Researcher: The target is an antibiotic biosynthesis monooxygenase from Staphylococcus warneri, and the binder is an antibody Fv.

Target: MEDKRLFYNQPGVVIKMKAKEGRGQELFDLCLKAKHLEELGIDDPTDWVLCRSDEDNDVLLAFEFFRSDEAKDNHYSKPSTEDETNEIMELLADIPQRIDTHIVYSSETEK

Starting antibody: VH: QVQLVQSGAEVKKPGASVKVSCKAFGYTFTQNFMHWVRQAPGQGLEWVGWIYIGDDLKNYAQKFQGRVTMTRDTSISTAYMELSRLRSDDTAVYYCARQEVLQPEEQIWGQGTMVTVSS VL: DIQMTQSPSSVSASVGDRVTIACRASESIDSNLNWYQQRPGKAPQLLIYAASNLVSGVPSRFSGSGSGTDFTLTINSLQPEDFATYYCQQSLFLPRTFGGGTKLEIK

In silico complex, binder last:
């Protein structure tokens, strides 16, 4: 069975990260690299988007969507490498903010 | 099963320093933030700062800059907060609180350490 | 620093009552507001994060709402274990700041 993408009630997260002043591009590059190194397993996002805030070049927003609530929980429970995590944290001005979501409508489902 | 255990109560004179420990049990110590929060007797909560355990990154509230040092020793799963040049208005219960990276609902608090500063 | 103003400072209520606690930030904090419960002699416990998300295991009689500067914690049908002090806390700005607390007492 082929995985559904961007469907009604699909669980997801929005992660907001604020880089240290002037370090936003470094943060974006490192997060993008980390996303491309992820293995695409059942617990990994079906879709993800990285955005820069127009109001503050040092703010990054990551949007991620998961096959299920279980997949989301398993994804964030996996140990990551200490080096990879530490590199990202070194660029941050503060603790990342996470907002859990569920899709209530997607234009993808119109197709 | 996940737990933070803090060191015992301290009585200090003005001008001294105190170092409070916070030992972690039942989880991976290195990839989280440890907050320190204090509460003067009969008063509300006041944030002192946080330390990221994985790479010794820190942020202190401005009023404590120059007097507080947060450290950790990952080999014994312990975080520390040291407050120097103590004043009587530093008398408070000091709490450590762990927050997971990217799991904001996962917070574990220590039992608190009473620090009394009196002449 | 962001000032967090809670009201009321105390409330007296009976088991079964509905209680509402207000929290106001001096600047917009979007939805970056936490609610904590602190029982006498105990450490605080997180009840609600991001204004409205209940922590796993927190009873459904607790709810949070609001965004921007005005936030509300609501407890429906109070139980004996709910008599405690409640604090709001903003998590957008450094330093983190707490409201002054609301003591909920049995009538």

Where is the site?

Modeller: It centres on a helix carrying E82, N86, M89 and E90, and the following loop through D94, I95 and P96. All structures and binding effects here are computed, not measured. Antibody residues are marked heavy or light and numbered sequentially along each chain; unmarked residues are the target's. Each mutant is compared with the template, the best design so far.

Researcher: Is heavy L102→I / light L94→F bad news for binding?

Modeller: Yes, predicted binding suffers badly. In the template, heavy L102 nestles against I15, Y76 and P96, its backbone hydrogen bonding to R98, while light L94 rests against D94. The mutant cannot be placed reliably, so its contacts offer no explanation, and either mutation could be responsible.

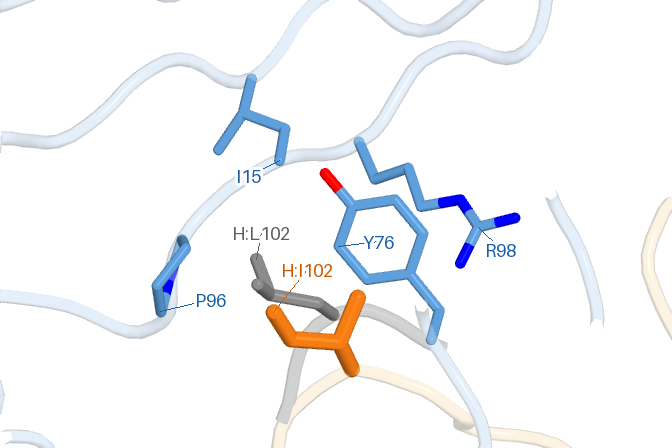
Heavy L102→I, with the old side chain gray, the new one orange, and target I15, Y76, P96 and R98 blue. Each close-up shows one of several predicted models, with close polar atoms joined by dashes; the text counts only contacts that most of the models share.

Researcher: How does binding shift, if at all, with heavy L57→N / light N53→K?

Modeller: It shifts sharply upward in the prediction, making this the template. Heavy L57, in CDR-H2, lies against M89 and E90. Asparagine still touches E90 and adds hydrogen bonds to K20 and the backbone of M89 and L92, suggesting that an amide suits this polar helix end. Light K53 only gains a glancing contact with D100, though the mutations' contributions aren't separated.

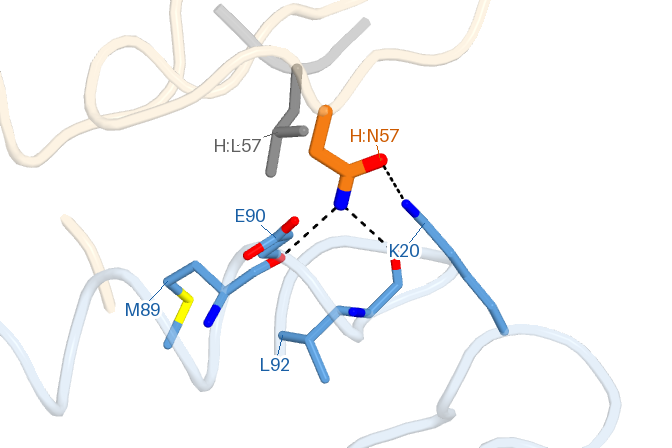
Heavy L57→N with target K20, M89, E90 and L92.

Researcher: Does heavy N59→Y weaken binding?

Modeller: No, predicted binding looks unaffected, and the template stays. Either side chain merely grazes A93, so the larger ring finds little to engage.

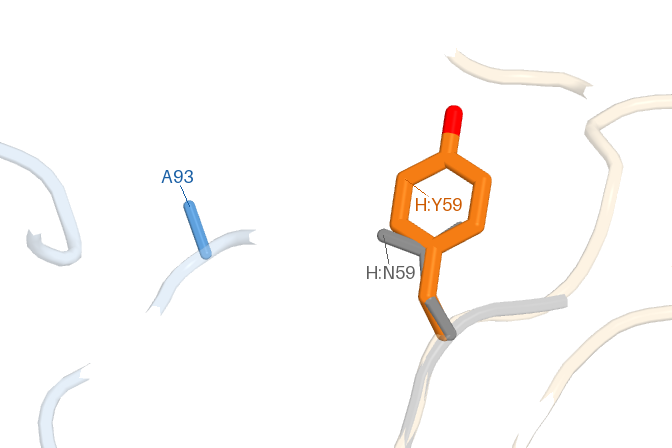
Heavy N59→Y beside target A93.

Researcher: Is light L94→I bad news?

Modeller: No, the prediction is neutral, and leucine stays. These similarly sized hydrophobic residues both rest against D94 from CDR-L3.

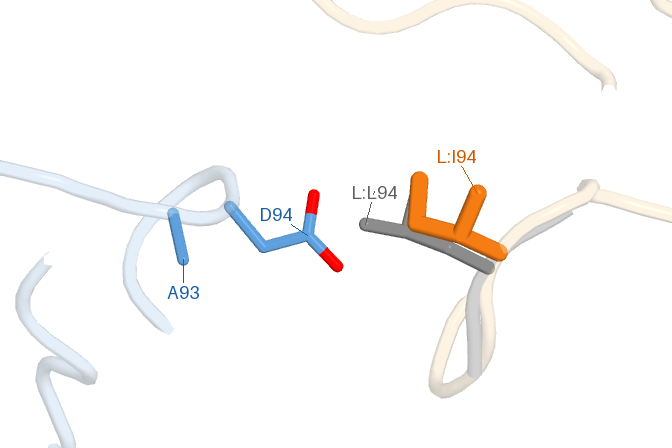
Light L94→I with target A93 and D94.

Researcher: Can you tell me how binding shifts with heavy Y52→F / heavy N57→R?

Modeller: Computed binding shifts far downward. Phenylalanine lacks the hydroxyl through which heavy Y52 bonds to N86, and arginine replaces the compact amide at heavy 57 with a long, positive side chain near K20. Either could hurt, but no dependable structure emerges to settle it.

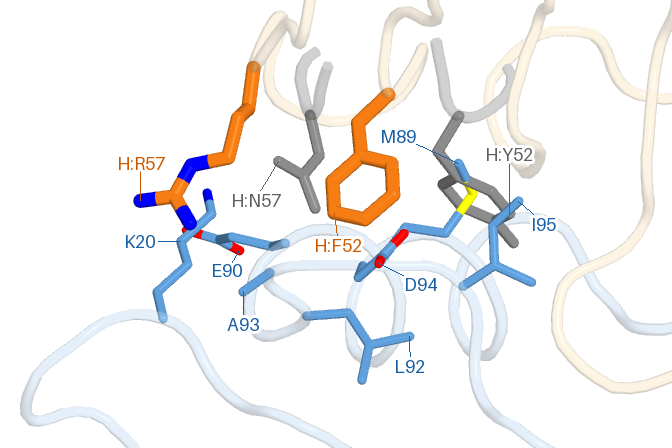
Heavy Y52→F / heavy N57→R with target residues including K20, M89, E90 and L92.

Researcher: Does heavy N57→D weaken binding?

Modeller: Yes, the predicted loss is large. Aspartate forms a salt bridge with K20 but gives up the bonds to the M89 and L92 backbone, and heavy F33 loses contact with P96. Unlike asparagine, aspartate cannot donate hydrogen bonds to backbone carbonyls, which probably matters more here than pairing charges.

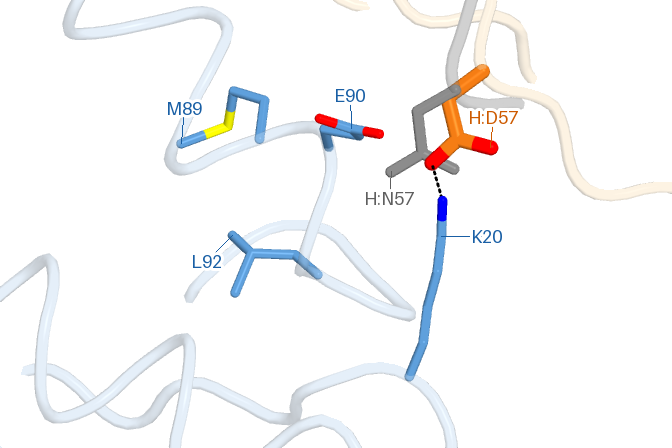
Heavy N57→D with target K20, M89, E90 and L92.

Researcher: Is heavy N57→H / light K53→Y bad news for binding?

Modeller: Yes, modelled binding suffers greatly. Histidine only brushes M89 and L92, without asparagine's hydrogen bonds, while light 53 skims D100 as before. Contacts also shift elsewhere, but the missing bonds seem the likeliest cause.

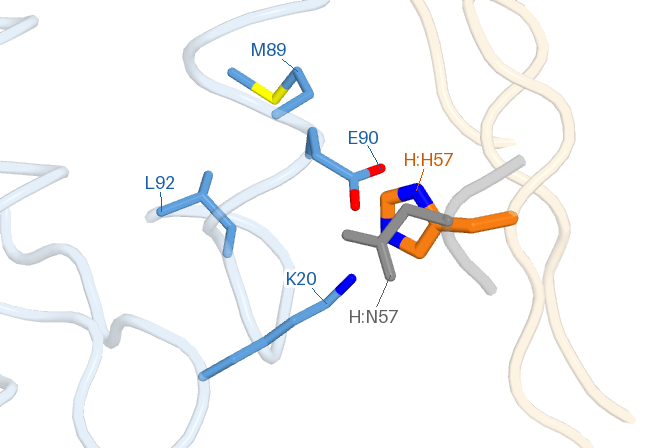
Heavy N57→H with target K20, M89, E90 and L92.

Researcher: Which way does binding move, if at all, with heavy Q99→I / light K53→S?

Modeller: It is predicted to fall steeply. Heavy Q99, in CDR-H3, leans on I95, whereas neither new residue keeps a lasting hold on the target. Heavy H35 now meets I95 and light N32 bonds to Q97, apparently without compensating. The loss can't be assigned to either mutation alone.

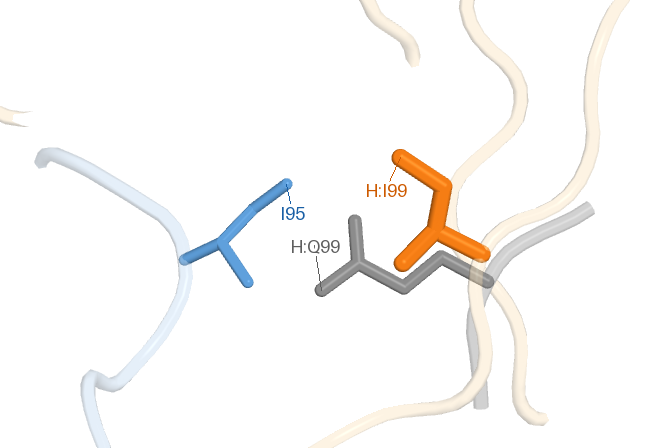
Heavy Q99→I beside target I95.

Researcher: Does heavy D55→S weaken binding?

Modeller: No, it strengthens predicted binding and joins the template. Heavy D55, in CDR-H2, holds a negative charge close to the negative E90. Serine stays in contact and hydrogen bonds to E90, plausibly replacing repulsion with attraction.

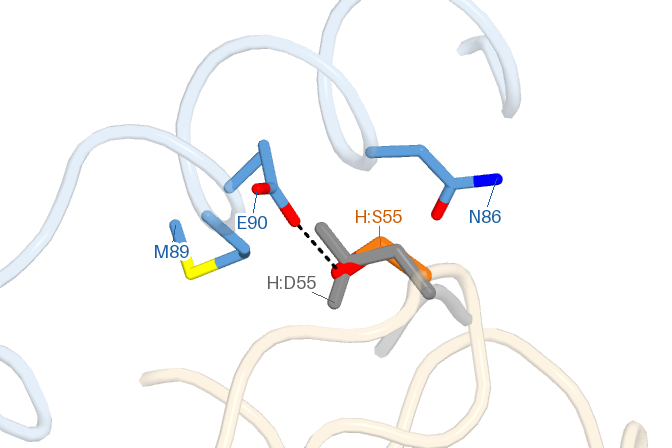
Heavy D55→S with target N86, M89 and E90.

Researcher: Does light F93→E spell trouble?

Modeller: No, computed binding is about the same, and the template stands. Phenylalanine makes no consistent target contact, and glutamate scarcely reaches D94. New contacts elsewhere, including a bond from heavy N59 to the A93 backbone, bring no evident benefit.

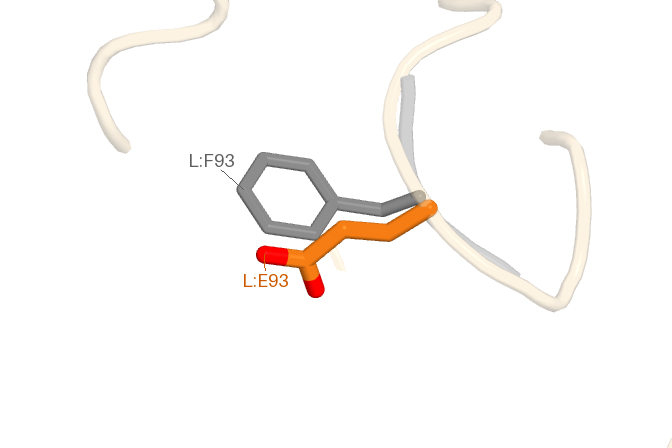
Light F93→E, with no target residue near enough to draw.

Researcher: How does binding respond to light L94→S?

Modeller: It doesn't shift appreciably in the prediction, so leucine remains. Serine trades packing against D94 for hydrogen bonds to it through both side chain and backbone, seemingly an even exchange.

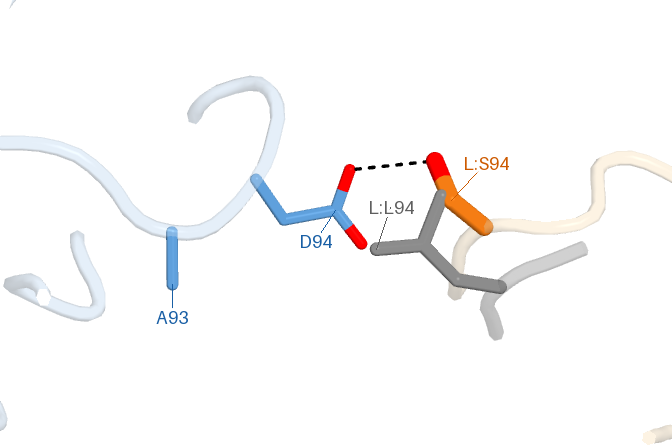
Light L94→S with target A93 and D94.

Researcher: Does heavy F29→S / heavy Q31→A weaken binding?

Modeller: No, modelled binding strengthens, and both mutations enter the template. Beforehand, heavy F29 has no stable target contact and heavy Q31 lies against E82. Their smaller replacements only skim the helix, but neighbouring heavy T30 gains hydrogen bonds to N86 and, through its own backbone, to E82. Heavy V101 also meets T85. Less bulk may let CDR-H1 settle better, though neither mutation is isolated.

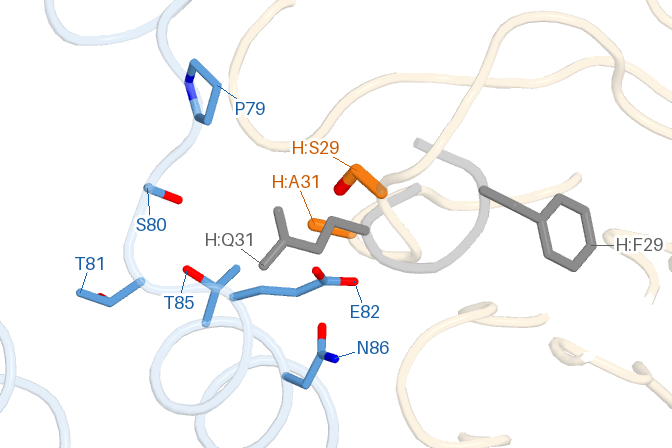
Heavy F29→S / heavy Q31→A with target residues including E82, T85 and N86.

Researcher: Is heavy A31→H / heavy V101→Y bad news?

Modeller: Yes, binding is expected to suffer. Histidine presses more closely on E82 and T85 than alanine, and tyrosine keeps valine's contacts with T85 and M89. However, heavy T30 loses its newly gained bonds, and heavy Q103 loses its bond to the Y76 backbone. Together, the rings may displace their neighbours.

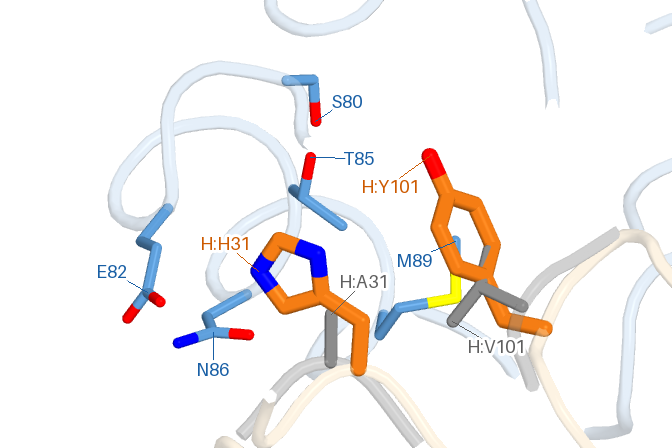
Heavy A31→H / heavy V101→Y with target S80, E82, T85, N86 and M89.

Researcher: How does binding shift, if at all, with heavy A31→K?

Modeller: Predicted binding holds level, so alanine stays. Lysine reaches farther, bonding to T81 and the K78 backbone and lying along E82 and T85. The contacts don't explain why no gain follows, but a long side chain is evidently tolerated here.

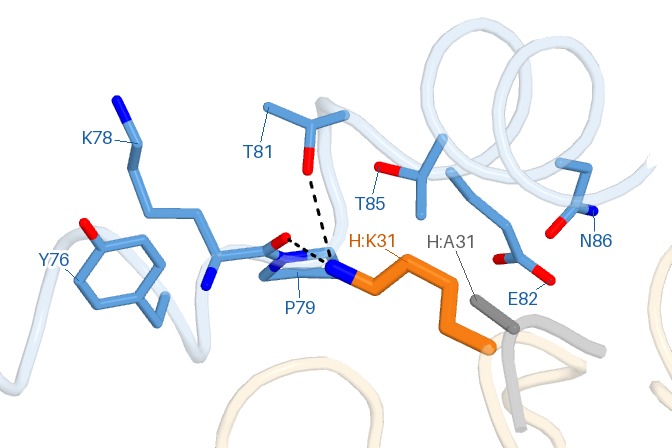
Heavy A31→K with target residues including K78, T81, E82 and T85.

Researcher: Does heavy S29→A / light R96→G weaken binding?

Modeller: Yes, it is predicted to. Glycine removes the salt bridge between light R96 and D94, and heavy W50 loses its hydrogen bond to that same aspartate. Heavy 29 grazes E82 either way, so the disruption around D94 is the more likely cause.

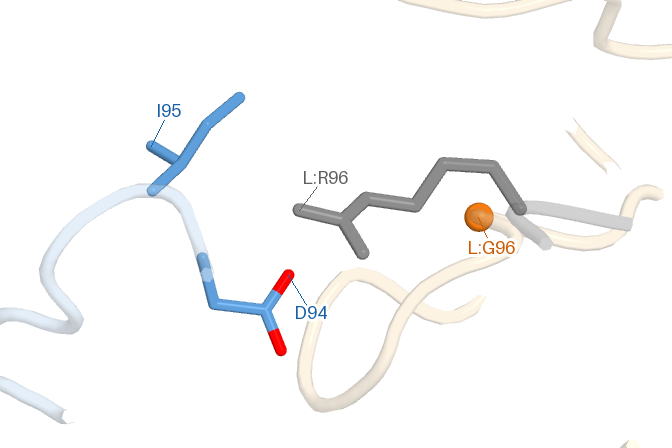
Light R96→G with target D94 and I95.

Researcher: Which design ranks highest overall?

Modeller: The one carrying heavy F29→S / heavy Q31→A / heavy D55→S / heavy L57→N / light N53→K. Its predicted binding is far better than the starting antibody's, and its interface is modelled with confidence.

Its sequence: VH: QVQLVQSGAEVKKPGASVKVSCKAFGYTSTANFMHWVRQAPGQGLEWVGWIYIGSDNKNYAQKFQGRVTMTRDTSISTAYMELSRLRSDDTAVYYCARQEVLQPEEQIWGQGTMVTVSS VL: DIQMTQSPSSVSASVGDRVTIACRASESIDSNLNWYQQRPGKAPQLLIYAASKLVSGVPSRFSGSGSGTDFTLTINSLQPEDFATYYCQQSLFLPRTFGGGTKLEIK

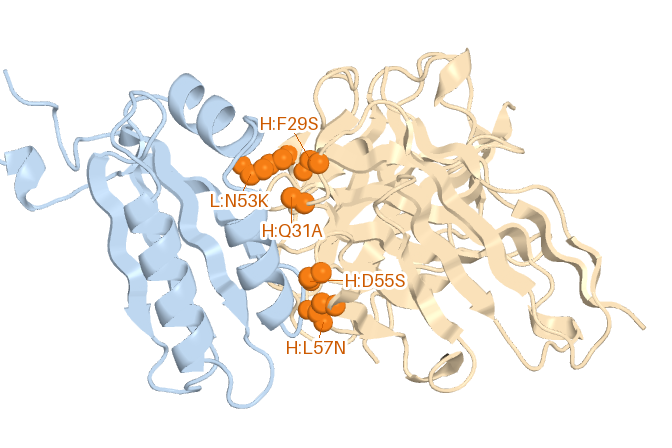
The whole final complex, with the target pale blue, the antibody pale orange, and side chains that differ from the start as orange spheres.

Researcher: So what does this target want from a binder?

Modeller: The predictions favor compact, neutral hydrogen bonders along the helix: asparagine at heavy 57 for K20 and the target backbone, serine at heavy 55 for E90, and heavy T30 positioned to reach E82 and N86. They also favor keeping light R96 and heavy W50 on D94, heavy Y52 on N86, heavy Q99 near I95, and heavy L102 against I15, Y76 and P96, although that evidence comes from paired mutations. Heavy F33 and heavy V101 provide hydrophobic cover for M89.

Heavy 31, heavy 59, light 93 and light 94 tolerate the substitutions tried singly. The predictions argue against an acidic side chain at heavy 55 or 57, against exchanging the heavy 57 amide for a ring or a positive charge, and against added bulk that costs neighbouring residues their hydrogen bonds.